Scientist: The target is a DUF1062 domain-containing protein from the Terrabacteria group, and the binder is a nanobody. Each chain is numbered sequentially from its first residue.

Target sequence: MAFANPKNSIRRCKLSYTNRDENSNTPNESFKVIRKCSVCGKKSIFVNSNKFRVNANGNRIDIWLIYQCRKCKHTYNLTIYERLKKDTLSLELYTSFMENDETLAREYGTDKSIFVKNKAVIDMSSKGGR
Starting nanobody, the first parent sequence: QVQLVESGGGLVQPGGSLRLSCAASGFTLMYRHNYWVRQAPGKGPEWLSHMGLNPSDIKYTDSVKGRFTISRDNAKNTLYLQMNSLKPDDTAVYYCVARRVLRPSLEYWGQGTQVTVSS

Computed backbone of the complex, before any changes:
Amino acid sequence: MAFANPKNSIRRCKLSYTNRDENSNTPNESFKVIRKCSVCGKKSIFVNSNKFRVNANGNRIDIWLIYQCRKCKHTYNLTIYERLKKDTLSLELYTSFMENDETLAREYGTDKSIFVKNKAVIDMSSKGGR
Amino acid sequence: QVQLVESGGGLVQPGGSLRLSCAASGFTLMYRHNYWVRQAPGKGPEWLSHMGLNPSDIKYTDSVKGRFTISRDNAKNTLYLQMNSLKPDDTAVYYCVARRVLRPSLEYWGQGTQVTVSS
Repeated sequence: MAFANPKNSIRRCKLSYTNRDENSNTPNESFKVIRKCSVCGKKSIFVNSNKFRVNANGNRIDIWLIYQCRKCKHTYNLTIYERLKKDTLSLELYTSFMENDETLAREYGTDKSIFVKNKAVIDMSSKGGR
Repeated sequence: QVQLVESGGGLVQPGGSLRLSCAASGFTLMYRHNYWVRQAPGKGPEWLSHMGLNPSDIKYTDSVKGRFTISRDNAKNTLYLQMNSLKPDDTAVYYCVARRVLRPSLEYWGQGTQVTVSS
């Protein structure tokens, strides 16, 4: 196989439903997360800080999107990549993570997949994205 | 709103060339893996080409290798497929796909553009 297609065996012939979920007029504000803040000692709202944490160790990198308690600024880091081979990213994209590119951070913050991946509870009373 | 719009399809003779375009809006193509996929009537989808998060990470399926070229213009947020030496077997609807490889993965698909190769 020349390239990976991890979902090819379950994909239907008709592709009509992939764009419909993303064509709504939802706000373009990042999702907020509800969780117990270990510093505040109670359920709190965590918001997108628009900052990444990037650790490089040899040829592997880890990347998180940093969420912060709205009240006390205690952090909750959402995993983006874990043990990613460094050359998987272009220099341009790696630099965007390192420099906390705001567009990049907001695109993750409005992407439900990272909250599901991290088992994070989205605050449905105030959706984070448009 | 998120949208992918393919264009550039049409009728072409065997041996001819076409350039497909896929314009993205509402999100940034270079932050995602990009693919071209085609589907002929009554057949399953065929994933033709892949551009990874590093644009030098390009792969093709054997049936199009050497004939098709994937490229992207980041300033225009547009993906391209240059198709040369077209054959009747290339007749299909062509889709672009933008995918973030996270678990679970979110995929955006275009509506498709028809390519017909016949005498």

Every structure here, and every verdict on binding, comes from computed interface scores and not from experiment. The first change is P55T, in CDR2. What does Pro55 do, and what happens with threonine?

Colleague: In the parent sequence, the binder's Pro55 only grazes the target's Ser90. The predicted effect of P55T is strongly negative, and the model no longer settles on a reliable placement for the nanobody. So little contact is at stake that the interface doesn't explain the result. One inference is that the loop needs proline's rigidity. The parent sequence stays as it was.

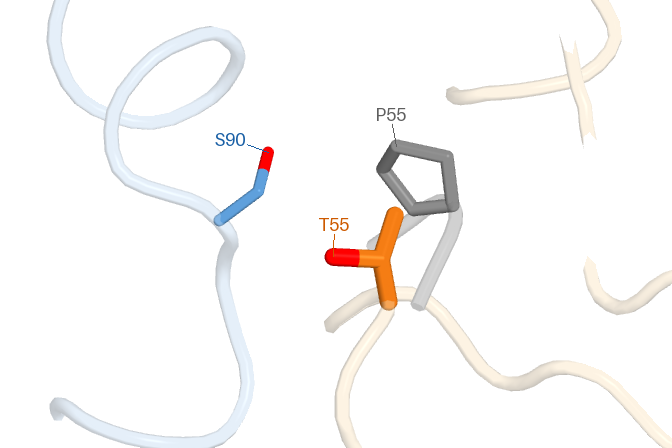
Close-up of P55T, with the old side chain in gray, the new one in orange and the target's Ser90 in blue. In every panel, a dashed line is a polar contact in that particular model; a bond that most other predictions lack is treated as absent in the text.

Scientist: The second round combines Y31F in CDR1, H50M in CDR2 and L102I in CDR3. What are those three residues doing beforehand?

Colleague: Tyr31 packs against the target's Leu93, Thr103, Leu104 and Glu107, and hydrogen-bonds to Asp101. His50 sits against Phe3, and Leu102 lies among Ile80, Tyr108, Ile114 and Lys117. Together, the three changes are predicted to strengthen binding, so they become the new parent sequence. Phe31 keeps all of Tyr31's packing but gives up the hydrogen bond. Met50 has no steady contact, while Ile102 packs on Tyr108, Ser113 and Lys117. The pocket around residue 31 is probably greasy enough to do without the hydroxyl, but no single change can take the credit.

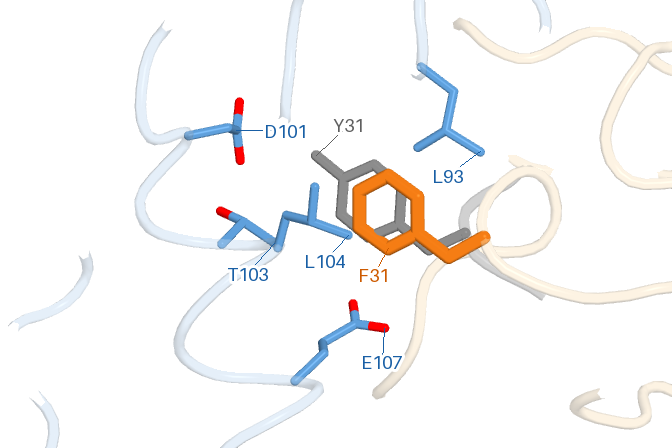
Close-up of Y31F, with the target's Leu93, Asp101, Thr103, Leu104 and Glu107.

Scientist: Next is R100F, in CDR3. That swaps a positive charge for an aromatic ring. What does Arg100 hold on to?

Colleague: It forms salt bridges with the target's Glu107 and Asp111, and it both hydrogen-bonds to and packs on Tyr108. Even so, predicted affinity is higher with phenylalanine, and R100F joins the parent sequence. Phe100 packs on Tyr108 and Asp111. The pose shifts, and the binder's Arg32 now forms a salt bridge with Glu107. Leu53 also gains Thr88 and Ile102 gains Ile80, while Arg99 loses Ile10. A plausible reading is that the ring suits Tyr108 while Arg32 takes over the charge pairing with Glu107.

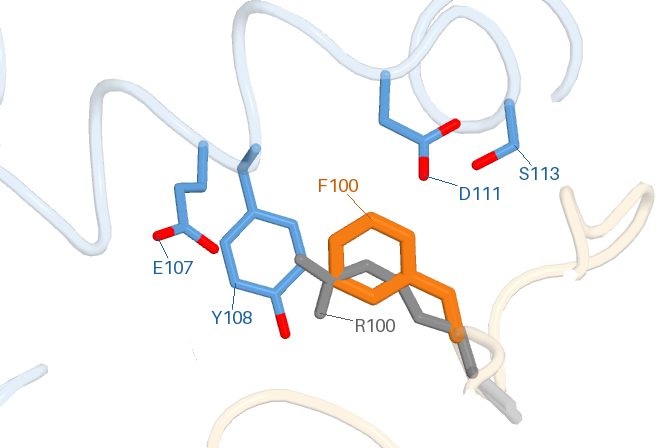
Close-up of R100F, with the target's Glu107, Tyr108, Asp111 and Ser113.

Scientist: K59M is the next change, back in CDR2. Is Lys59 doing much?

Colleague: Very little: it brushes the target's Phe3. The change leaves predicted affinity about where it was, so the parent sequence keeps its lysine. Met59 does pack on Phe3, in a slightly different pose. The likely inference is that one more greasy contact at this spot adds little.

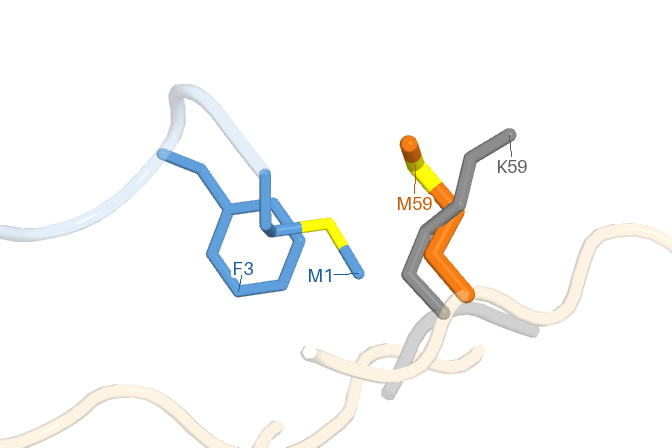
Close-up of K59M, with the target's Met1 and Phe3.

Scientist: The fifth round changes CDR1 at three places: F27Y, M30F and R32K. What do the originals touch?

Colleague: Phe27 skims the target's Glu107, Met30 packs on Glu92 and Leu93, and Arg32 holds its salt bridge with Glu107. This combination is predicted to weaken binding, and it isn't carried forward. Yet the new residues keep those contacts, Lys32 still pairs with Glu107, and Phe100 even gains packing there. The contacts don't account for the loss, and nothing here shows which change is responsible.

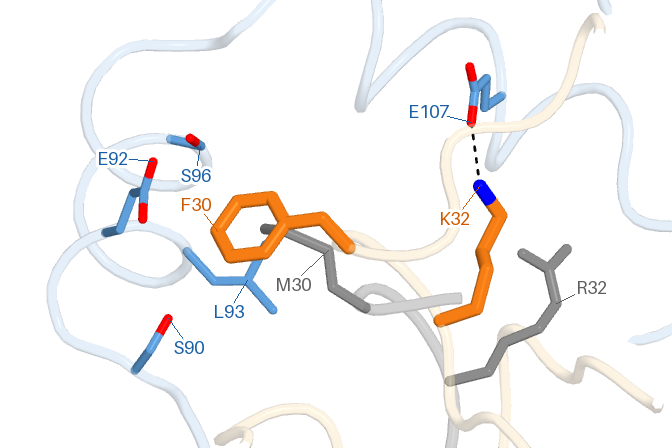
Close-up of M30F and R32K, with the target's Ser90, Glu92, Leu93, Ser96 and Glu107.

Scientist: M30V then tests position 30 alone. What is the comparison?

Colleague: Met30 in the parent sequence packs on the target's Glu92 and Leu93. With valine, predicted affinity is far lower, and no dependable pose emerges. Valine is shorter, so it may not reach that surface, though without a trusted pose this remains an inference. Met30 stays.

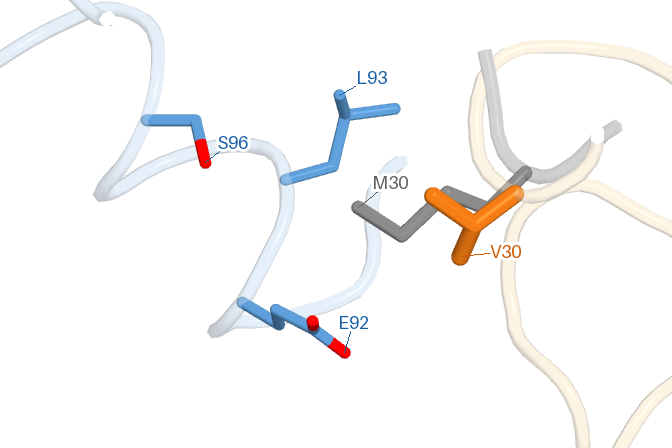
Close-up of M30V, with the target's Glu92, Leu93 and Ser96.

Scientist: Now T28N in CDR1 comes with N54F in CDR2. Which contacts are at risk?

Colleague: Several hydrogen bonds. Thr28 bonds to the target's Glu107 through both its backbone and its side chain. Asn54's side chain bonds to the backbone of Asp87, its own backbone pairs with that of Thr88, and it packs on Leu89 and Ser90. The predicted effect of the pair is severely negative, again with no trustworthy pose, and the parent sequence is kept. Phenylalanine can't replace asparagine's side-chain hydrogen bond, which may be part of the reason, but this round can't separate the two positions.

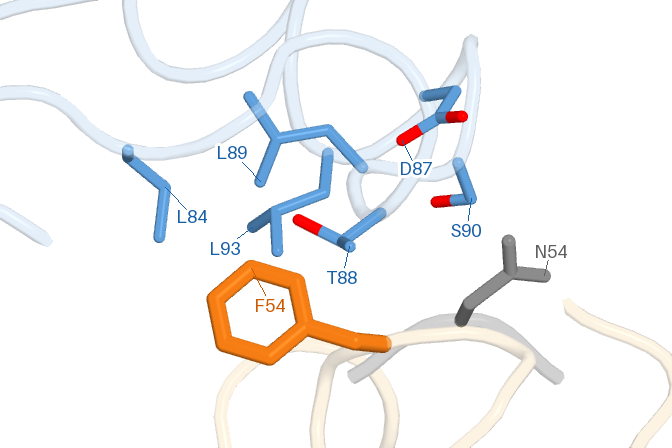
Close-up of N54F, with the target's Leu84, Asp87, Thr88, Leu89, Ser90 and Leu93.

Scientist: F31W returns to the CDR1 position that was changed in the second round. Does a larger ring fit?

Colleague: Phe31 packs on the target's Leu93, Thr103, Leu104 and Glu107. Tryptophan is predicted to weaken binding, so phenylalanine remains. Trp31 keeps all four contacts and adds Asp101, but the pose shifts and Asn54 loses its packing on Ser90. The extra bulk probably costs more in fit than it gains in contact.

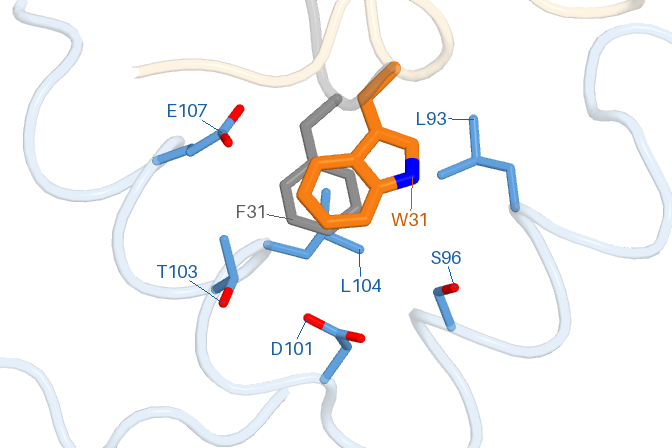
Close-up of F31W, with the target's Leu93, Ser96, Asp101, Thr103, Leu104 and Glu107.

Scientist: N54A trims Asn54 on its own. What does that isolate?

Colleague: It isolates the side chain, which bonds to the backbone of the target's Asp87 and packs on Leu89 and Ser90. Predicted affinity is much lower without it, and the change is dropped. Ala54 keeps only the backbone pairing with Thr88. The inference is that the polar side chain matters here, and the backbone bond alone isn't enough.

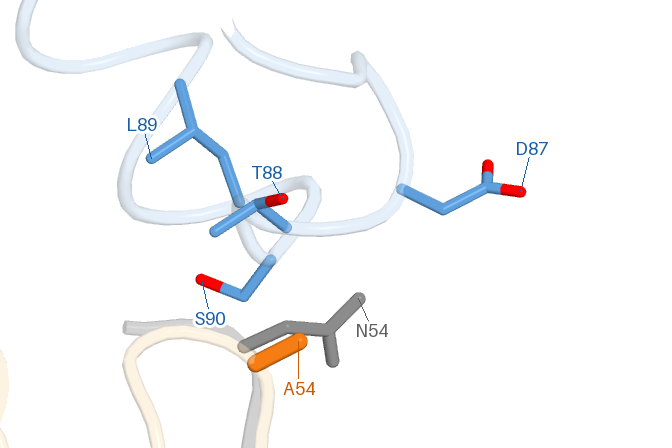
Close-up of N54A, with the target's Asp87, Thr88, Leu89 and Ser90.

Scientist: The tenth round removes two aromatic rings at once, with F31N in CDR1 and F100A in CDR3. What do the rings contribute?

Colleague: Phe31 fills the space between Leu93, Thr103, Leu104 and Glu107 of the target, and Phe100 packs on Tyr108 and Asp111. Losing both is predicted to weaken binding, and the parent sequence doesn't change. Asn31 packs on Leu93, Leu104 and Tyr108 and hydrogen-bonds to Tyr108, while Ala100 hardly meets Asp111. In the shifted pose, Arg32 gains a salt bridge with Asp111, Phe27 packs on Glu107 and Asn74 bonds to Glu92, but Asn54 loses Leu89 and Ser90. The new polar contacts apparently don't make up for the lost aromatic packing, though the two changes can't be told apart.

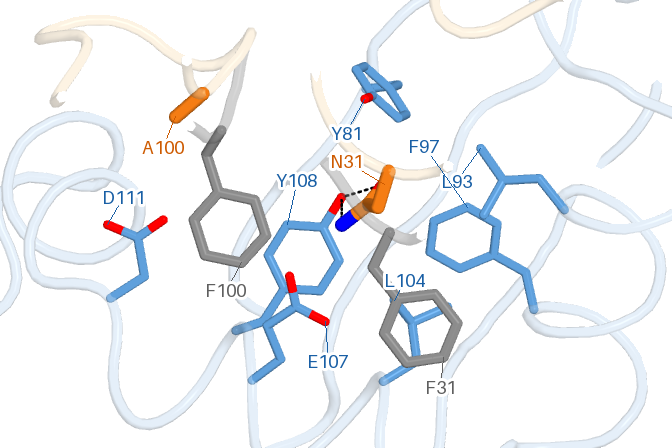
Close-up of F31N and F100A, with the target's Tyr81, Leu93, Phe97, Leu104, Glu107, Tyr108 and Asp111.

Scientist: What about R103H, also in CDR3?

Colleague: Arg103 just grazes the target's Lys117. The swap makes almost no difference to predicted affinity, and arginine stays. His103 packs on Ser113 and Val116, and Leu106 gains Lys112 as the pose moves. These added contacts seem to be worth little.

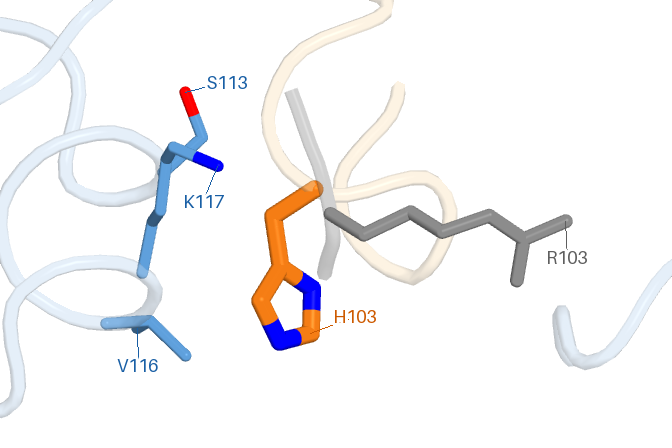
Close-up of R103H, with the target's Ser113, Val116 and Lys117.

Scientist: The next round pairs G26N with M30R, both in CDR1. What is there to begin with?

Colleague: Gly26 has no steady contact with the target, and Met30 packs on Glu92 and Leu93. The predicted effect of the pair is positive, and both changes enter the parent sequence. Asn26 still touches nothing steadily, whereas Arg30 packs on Glu92 and forms a salt bridge with it. The pose also shifts: Phe100 reaches the target's Glu107, Leu106's backbone bonds to Ser113, and the binder's own Glu107 packs on the target's Arg12. Opposite charges meeting at Glu92 is the likeliest reason, but G26N isn't tested separately.

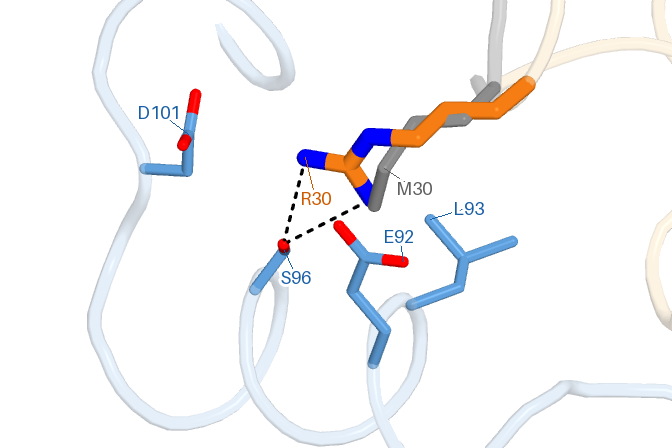
Close-up of M30R, with the target's Glu92, Leu93, Ser96 and Asp101.

Scientist: P104Q replaces a proline in CDR3. What does Pro104 touch?

Colleague: It packs on the target's Ile10 and Val116. Glutamine is predicted to strengthen binding, and it becomes part of the parent sequence. The contacts don't show why: Gln104 only skims Ser113 and Val116, Trp47 loses Ala4, Ile102 loses Lys117, and Leu106 loses its backbone bond to Ser113.

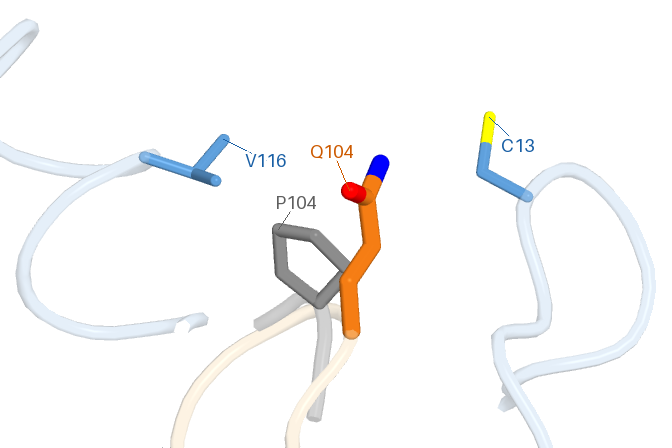
Close-up of P104Q, with the old binder laid onto the new pose and the target's Cys13 and Val116.

Scientist: L53F puts a ring into CDR2. What is Leu53's role?

Colleague: It packs on the target's Thr88, Leu89 and Leu93. With phenylalanine, predicted affinity is lower, so leucine is retained. Phe53 touches the same three residues and Asn74 gains a bond to Glu92, but the neighboring Asn54 loses its hydrogen bonds to Asp87 and Thr88 and its packing on Leu89. The larger ring probably crowds Asn54 out of place.

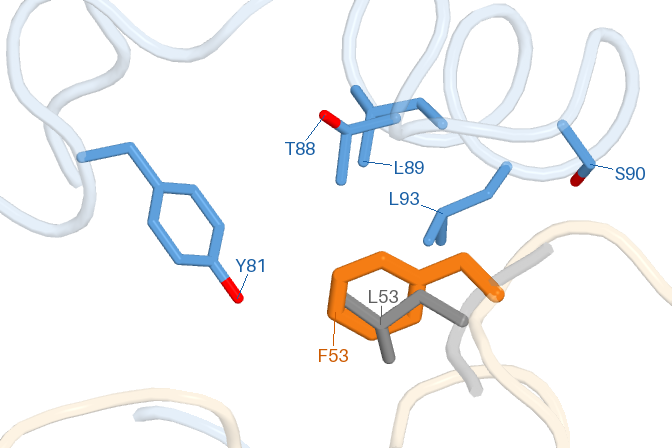
Close-up of L53F, with the target's Tyr81, Thr88, Leu89, Ser90 and Leu93.

Scientist: And S105T with Y108Q, both toward the end of CDR3?

Colleague: Ser105 lightly touches the target's Asp111 and Ser113, and the binder's Tyr108 grazes Thr26. Together the changes have a large negative predicted effect and are set aside. Neither new residue keeps a steady contact, and Ile102 loses its packing on the target's own Tyr108. Such light contacts don't explain so large a drop, and the two changes can't be separated.

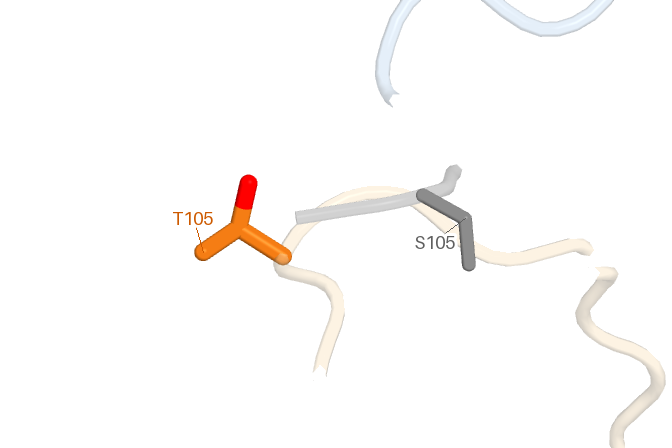
Close-up of S105T, with the old binder laid onto the new pose and no target residue close enough to be drawn.

Scientist: Which design ends up best overall?

Colleague: The one from the P104Q round. It carries G26N, M30R, Y31F, H50M, R100F, L102I and P104Q, and its predicted affinity is far higher than the starting design's.

Best design: QVQLVESGGGLVQPGGSLRLSCAASNFTLRFRHNYWVRQAPGKGPEWLSMMGLNPSDIKYTDSVKGRFTISRDNAKNTLYLQMNSLKPDDTAVYYCVARFVIRQSLEYWGQGTQVTVSS

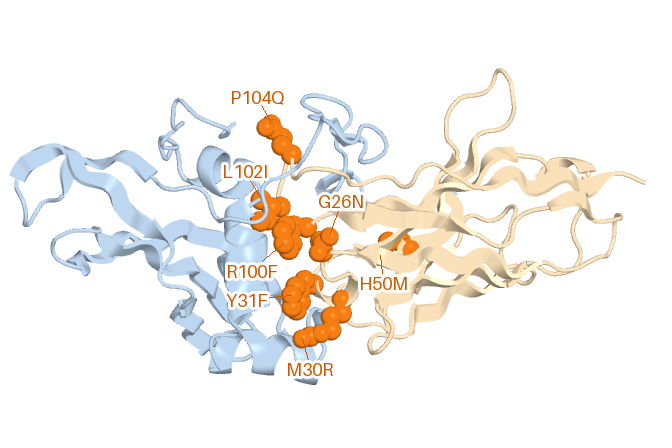
The whole final complex, with the target in pale blue, the binder in pale orange and the side chains that differ from the start as orange spheres.

Scientist: So what does this target want from a binder?

Colleague: The predictions favor a polar anchor at position 54, where asparagine bonds to the backbone of Asp87; alanine alone costs a great deal. Beside it, leucine at 53 is favored over phenylalanine. Position 31 favors a flat ring of moderate size in the pocket around Leu93 and Leu104: phenylalanine does better than tryptophan, and the case against asparagine is clouded by a second change. At 100, phenylalanine against Tyr108 is favored over arginine, with Arg32 left to pair with Glu107. Position 30 favors a long side chain over valine, and probably a positive one facing Glu92. Thr28 bonds to Glu107 throughout, but it is never tested alone. Positions 59 and 103 tolerate change without much gain. What to avoid is replacing Pro55, crowding Asn54, or counting contacts as proof: P104Q is favored despite having fewer.